Reshaping a minibinder for a HIT domain protein

The target is a HIT domain-containing protein from Pseudomonadota: MFKLHKKLLKTTHSVANLNLCTARLMDNAKFPWLILIPKRKNVKQILDLNKKDQIKLMEEIDYCSRVMKKAFGAFNLNVEKIGNIIPQLHIHIIARKKKDSSWPLSVWVVKGKPYKKTHLSETIKKIQKLI

The starting design is a helical minibinder of 94 residues: LTDDERAALREFGFLLQHVGDALAREVGEEFARENVEEIVAAMYSDDVDAMNRAVDDLMRRFREYAEEKAGGRISAKATEQVAQTLAGMIQFNI

Co-folded model of the target and the binder:
Amino acid sequence: MFKLHKKLLKTTHSVANLNLCTARLMDNAKFPWLILIPKRKNVKQILDLNKKDQIKLMEEIDYCSRVMKKAFGAFNLNVEKIGNIIPQLHIHIIARKKKDSSWPLSVWVVKGKPYKKTHLSETIKKIQKLI
Amino acid sequence: LTDDERAALREFGFLLQHVGDALAREVGEEFARENVEEIVAAMYSDDVDAMNRAVDDLMRRFREYAEEKAGGRISAKATEQVAQTLAGMIQFNI
């Protein structure tokens, strides 16, 4: 059975359940930041998905990217697969603005700021309305 | 050094390129080398609260280290840039 990695579970908030992926919000209020995790057992790399699921993953990345751009008015989207620490396949979709905390550098060069309860709820609702 | 420790030091050095102050980068890299075991342990920790406590502790210790090593030669801004980069690397390198 598919099981979300403990560190992903503890550092993110549930947003939506898609056909292939579960979509989660990273607990960092400095950037609107969605993570897509394919609901497949023993998948670490994109190449571990069969071709049908690779296509579905790209379709869901495209779909969620459009949602994030519309919800937050992104100047640019950073779409990243890293996975060096947490091997479970997860794709970052991060809405960037020229005045955000680390522009033009990656989000990885600044300390995160946890969401406050109200801001978290509003951010999740903003995304959910467009899914 | 283990492979993970060498990789962490390389990554940190790369990320520090955004810090304009060369002395701050040098002091940051020195601090990371001296604390690399703790840095890697935090990166790989499954205990998020312990990881976050380690991050806060490492940032505090870096600020003290920078003051001791460089005094007024590194601005508070540059010191904070290095500290923030260390935190970001540990917390969100997933």

Every structure and outcome here is a computed prediction, and none comes from an assay.

The site includes the target's stretch from L105 to G112, a patch around M26, N28 and W33, the region from I82 to H92, and a helix carrying K7, K10 and T11. In the starting model, the binder's first helix meets target L105 and V109, its second reaches K7 and I85, and its third touches K10, T11 and K111. Its fourth helix runs along target W108 to G112 and ends in a short tail beside I86. Each trial alters the best design so far, the incumbent, and is compared with it.

The first trial alters the binder by T85→M, and its predicted grip on the target loosens. The threonine, in the fourth helix, rests against target V109. With methionine there is no reliable model of the complex, so it is only an inference that the longer side chain fits poorly.

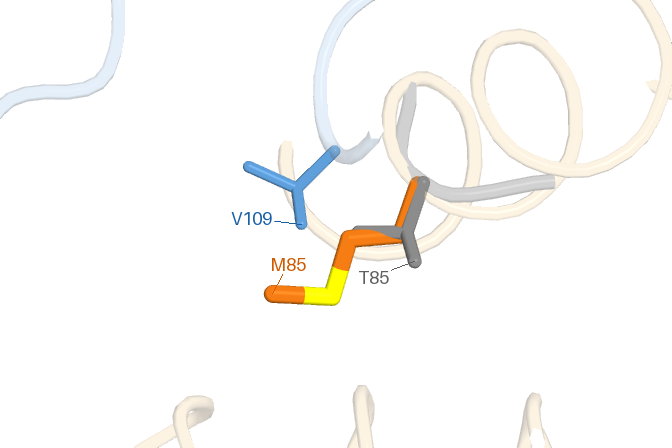
T85→M beside target V109, with the old side chain in gray, the new one in orange and the target in blue. Dashes in these pictures mark polar contacts in a single prediction; the discussion ignores those that don't recur across predictions.

In terms of predicted binding, combining M59→Q, Q84→W and A87→W is a step backward from the incumbent. All three original residues meet target K111: binder M59 and A87 lie against it, and Q84 hydrogen-bonds to its backbone. Two tryptophans might crowd the lysine, but the variant's placement is uncertain and no single change can be blamed.

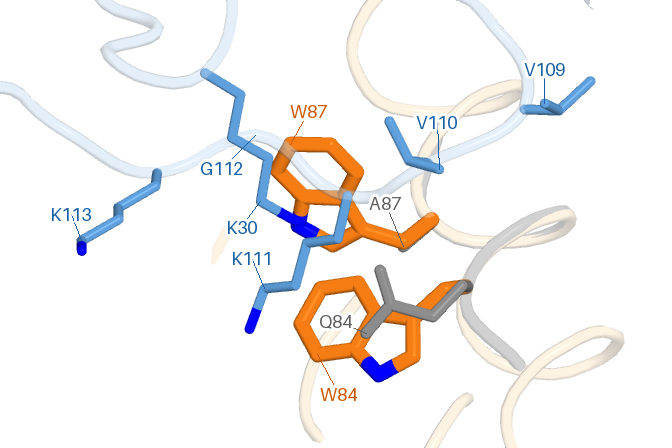
Q84→W and A87→W, laid onto the earlier design's pose, with target K30 and V109 through K113.

With A42→M in place, the binder is predicted to roughly match the incumbent. Either side chain at this second-helix position only grazes target K7. Elsewhere, binder D46 gains a salt bridge to target K6, while binder I94 loses a backbone hydrogen bond to target G83. These shifts may offset each other, and the alanine stays.

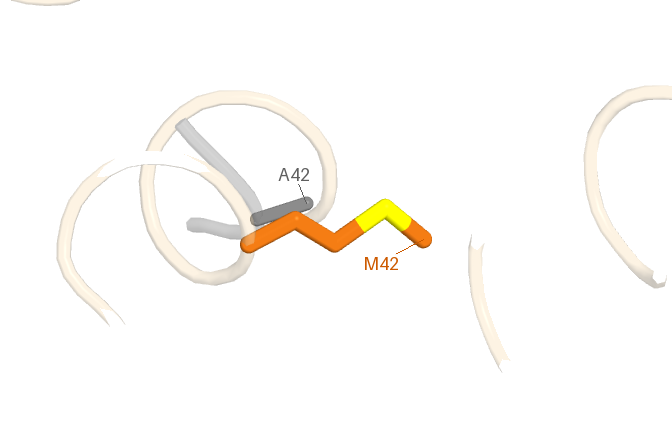
A42→M, with no target residue near enough to be drawn.

For Q84→S, computed affinity declines from the incumbent's. The glutamine, in the fourth helix, holds the backbone of target K111 through both its own backbone and its side chain. Serine is probably too short to make the same side-chain bond, though the model offers no dependable arrangement in which to check.

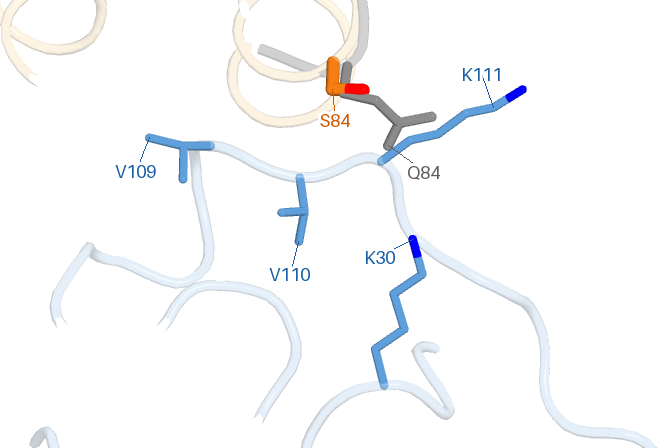
Q84→S with target K30, V109, V110 and K111.

The change T85→L weakens the binder's modelled hold. Leucine might seem a natural partner for the hydrophobic target V109, yet this variant cannot be placed with confidence. As with methionine, the likely trouble is extra bulk where a compact threonine fits. The starting design remains the incumbent.

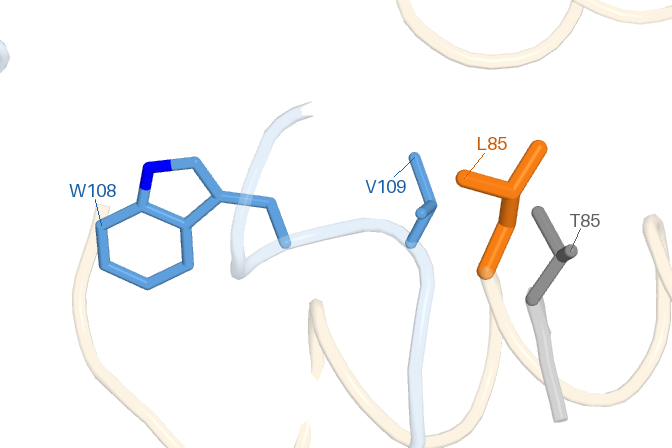
T85→L next to target W108 and V109.

In predicted binding, F92→N is an improvement over the incumbent. The phenylalanine, at the end of the fourth helix, touches target M26, N28, W33, W108 and G112. Asparagine keeps contact with both tryptophans and hydrogen-bonds to the backbone of target V107 and V110, while its own backbone bonds to W108. Binder E11 and N93 also come against W108, although binder M43 slips off target I85. Despite its aromatic lining, this spot seems to reward a side chain that can satisfy polar backbone groups. The change is carried forward.

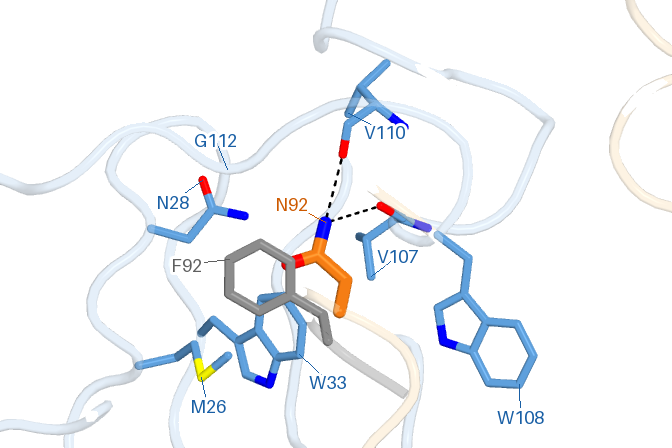
F92→N among target M26, N28, W33, V107, W108, V110 and G112.

Carrying M89→Y, the binder is expected to outbind the incumbent by a wide margin. The methionine, also in the fourth helix, engages target W108 only backbone to backbone. Tyrosine preserves that hydrogen bond and adds side-chain contact with the tryptophan. Its broad aromatic ring plausibly suits the indole well enough to outweigh the loss of binder E11's contact there. The tyrosine is kept.

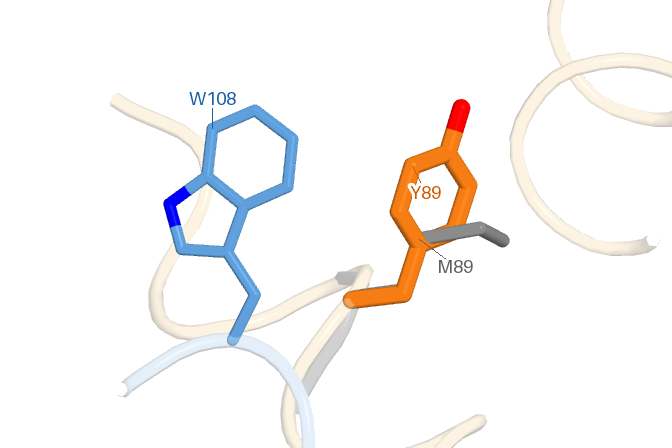
M89→Y beside target W108.

The next trial makes A8→T, A22→P and M43→L together, and computed affinity improves on the incumbent's. Binder positions 8 and 22, in the first and second helices, have no lasting contact with the target before or after. At position 43, methionine and leucine both make a backbone hydrogen bond to target K7 and, in this comparison, both touch target I85. The contacts do not explain the gain or single out a change, and all three go forward.

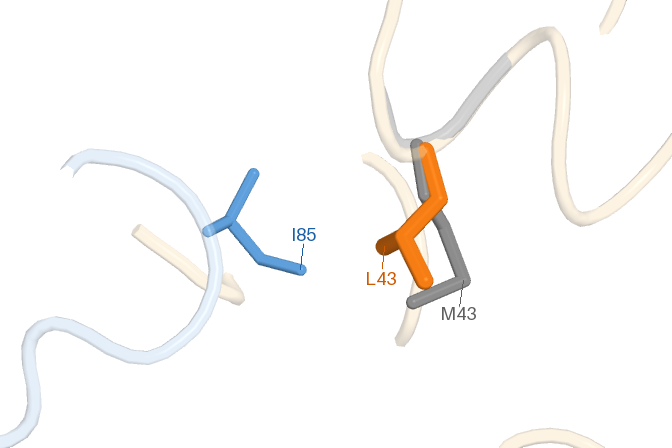
M43→L beside target I85.

Altering the binder by H18→F slackens its predicted grip. From the first helix, the histidine lies against both target L105 and V109, whereas phenylalanine reaches only L105. These are hydrophobic partners, but the way the ring fits across them appears to matter more than how greasy it is. The histidine stays.

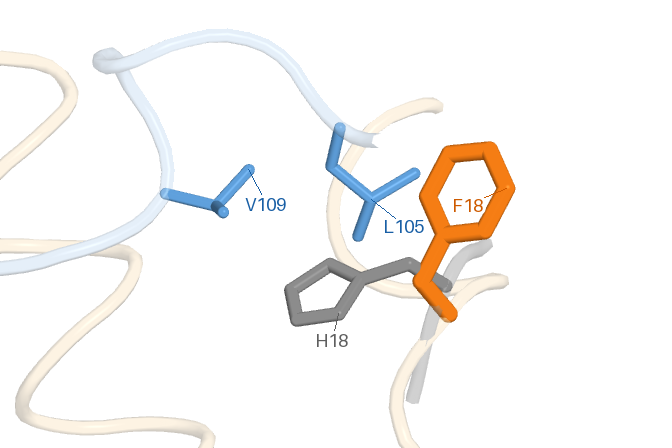
H18→F with target L105 and V109.

For modelled binding, T85→Y is a large step backward. In the incumbent, the threonine only brushes target W108 and V109. Tyrosine makes fuller contact with V109, but binder H18 loses that same valine and binder L15 loses target W108. The ring seems to win its place at the first helix's expense, consistent with the poor showing of the other large residues at position 85.

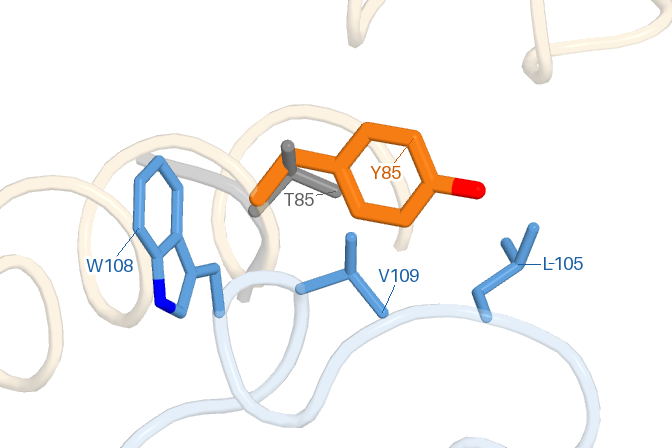
T85→Y with target L105, W108 and V109.

With Y89→M in place, the binder is predicted to fall far short of the incumbent. Restoring methionine keeps the backbone hydrogen bond to target W108 but removes the side-chain contact. This reversal supports the idea that the tyrosine ring itself matters, even with the three later changes present.

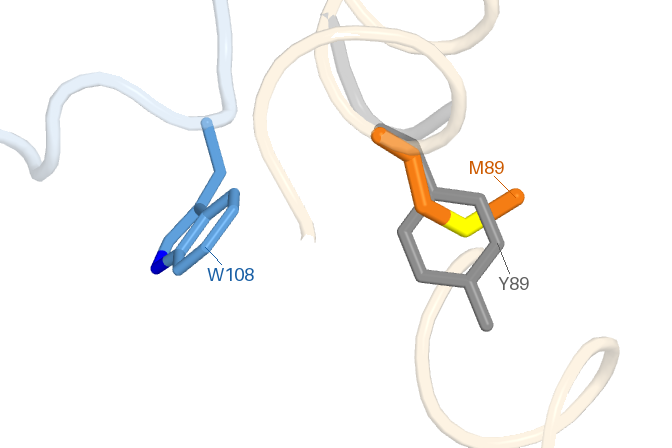
Y89→M beside target W108.

Computed affinity after I94→P shows a steep decline. In the incumbent, this last residue of the binder nestles against target M26, I86 and H92, and its backbone hydrogen-bonds to that histidine. Proline instead touches target W108 and bonds to the backbone of target I85. Meanwhile binder Y89 and N93 lose their contact with W108, and binder N92 loses its backbone bond to it. The tail apparently leaves its own niche and disturbs its neighbours.

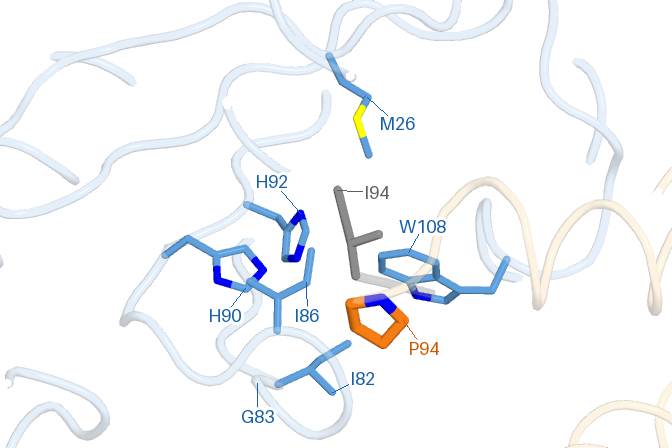
I94→P among target M26, I82, G83, I86, H90, H92 and W108.

The binder is next altered by H18→M, which greatly loosens its predicted hold. Like phenylalanine, methionine keeps target L105 and gives up V109. That shared loss suggests histidine is useful because it spans the pair, though it does not explain why methionine costs more.

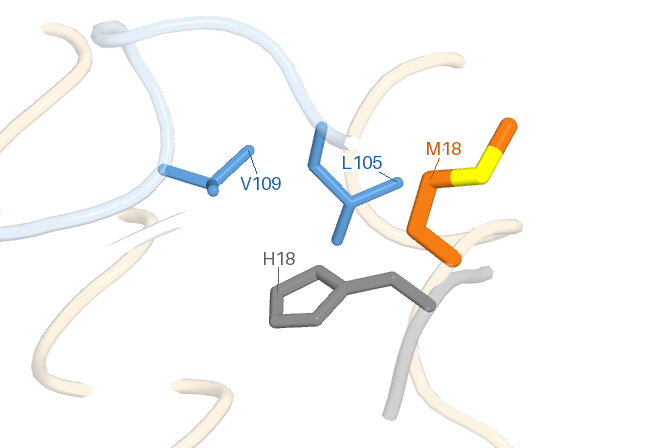
H18→M with target L105 and V109.

Taken together, E11→Q, Q91→F and N93→D are a major setback in predicted binding. In the incumbent, binder E11 is back against target W108 along with N93, and binder Q91 hydrogen-bonds to the backbone of target G112. Phenylalanine's side chain cannot make that bond, and aspartate would put a charge beside the tryptophan. Still, the variant has no trustworthy bound structure, and the three effects cannot be separated.

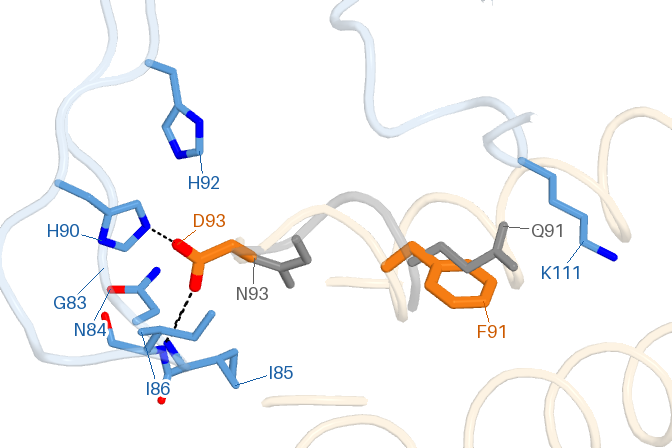
N93→D and Q91→F with target G83 through I86, H90, H92 and K111.

With N92→H, the binder appears in the model to be about level with the incumbent. Histidine retains contact with target W33 and W108, the backbone bond to W108 and the hydrogen bond to the backbone of V110. It lacks the bonds that the incumbent's asparagine makes to target N28 and V107, and binder I94 loses its bond to target H92. The shared interactions may therefore be the ones that count most. Asparagine is retained.

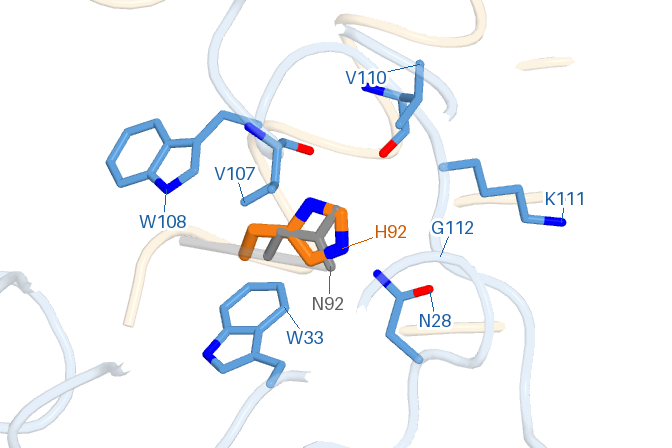
N92→H among target N28, W33, V107, W108 and V110 through G112.

For I94→H, expected affinity drops far below the incumbent's. Isoleucine offers a branched hydrocarbon surface to target M26 and I86, and a flat, polar ring is presumably a poor substitute. The variant's position on the target is too uncertain to say more.

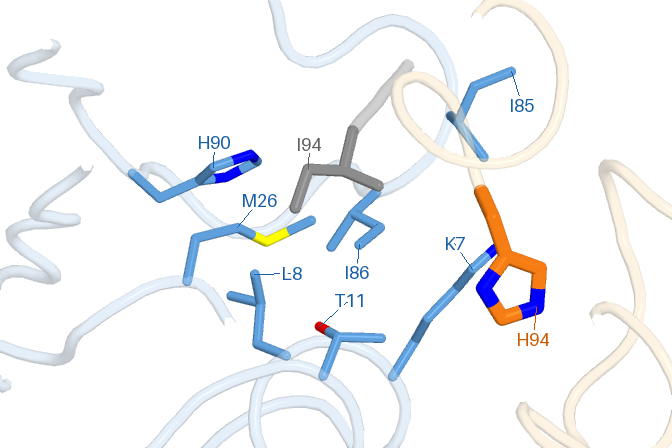
I94→H, laid onto the earlier design's pose, with target K7, L8, T11, M26, I85, I86 and H90.

The change I94→Q sharply weakens the binder's modelled grip. Glutamine gives up target M26, I86 and H92, lies against I85 and W108, and makes backbone bonds to G83 and N84. Binder N93 takes over the contacts with M26 and I86 and bonds to target T11. Yet binder L15 and Y89 come away from W108, and binder N92 loses its backbone bond there. As with proline, new tail contacts do not seem to repay the disruption around the tryptophan.

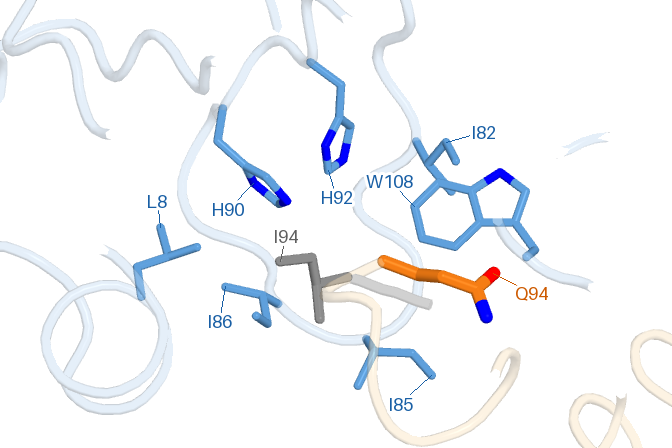
I94→Q among target L8, I82, I85, I86, H90, H92 and W108.

In terms of computed binding, A87→K is a long step back from the incumbent. The small alanine in the fourth helix sits directly against target K111. Lysine would bring both bulk and a like charge to that spot. Either could be responsible, and no reliable complex emerges to tell them apart.

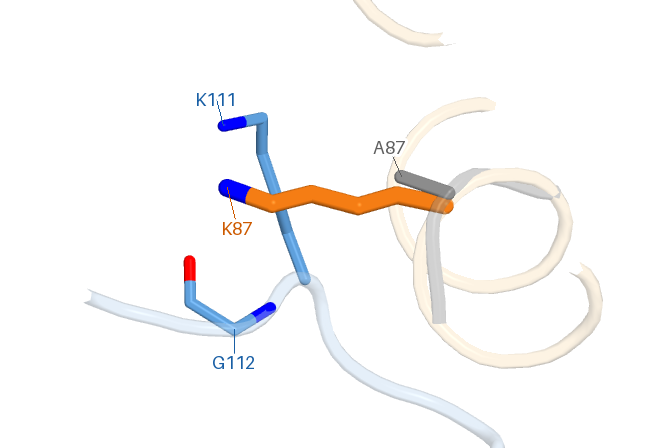
A87→K, laid onto the earlier design's pose, with target K111 and G112.

With N92→F in place, the binder is predicted to underperform the incumbent. Phenylalanine regains target M26 and G112 and keeps the backbone bond to W108, but cannot make asparagine's side-chain hydrogen bonds. Binder I94 loses its contact with M26 and its bond to target H92, bonding to target G83 instead, and binder Y89 loses its side-chain contact with W108. The ring may be competing with the tail for room, so asparagine stays.

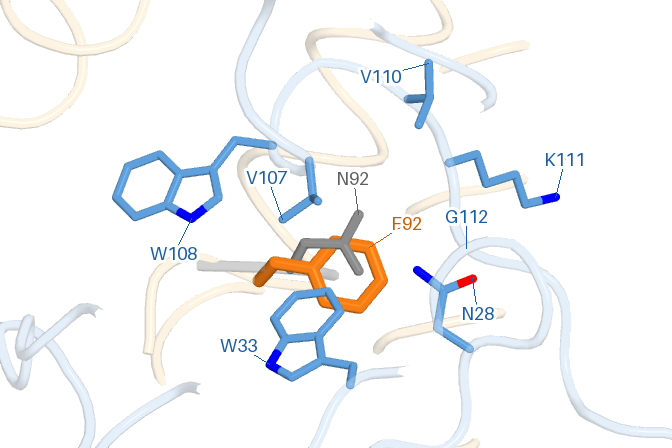
N92→F among target N28, W33, V107, W108 and V110 through G112.

The best design overall carries A8→T, A22→P, M43→L, M89→Y and F92→N. It is predicted to bind far better than the start, and its interface is modelled with confidence.

Its sequence is: LTDDERATLREFGFLLQHVGDPLAREVGEEFARENVEEIVAALYSDDVDAMNRAVDDLMRRFREYAEEKAGGRISAKATEQVAQTLAGYIQNNI

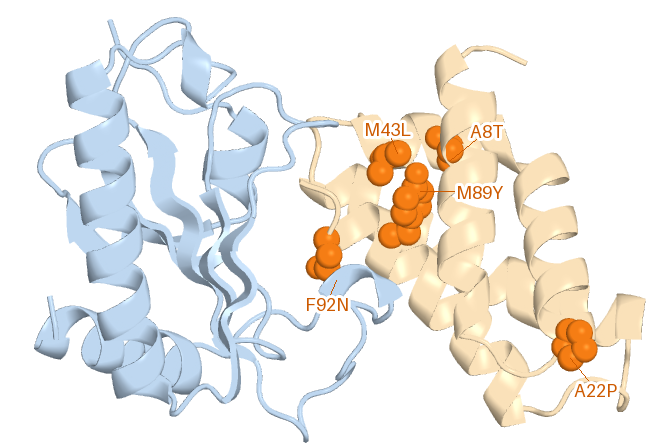
The whole final complex, with the target in pale blue, the binder in pale orange and the side chains that differ from the start as orange spheres.

The predictions favor a binder built around target W108. That means tyrosine at binder position 89, with E11, L15 and N93 also touching the tryptophan. At binder position 92 they prefer asparagine or histidine, which can lie against target W33 and W108 while hydrogen-bonding to the backbone of V110. They favor isoleucine at 94, against target M26 and I86, and histidine at 18, spanning target L105 and V109. Around target K111, the favored design keeps a small A87, the reach of Q84, contact from M59 and a salt bridge from D56, although the last two are never tested alone.

The models disfavor bulky residues at binder position 85, lysine at 87, serine at 84, phenylalanine or methionine at 18, and proline or polar side chains at 94. On this target, a new contact is not expected to help if it comes at the cost of the arrangement around W108 and V109.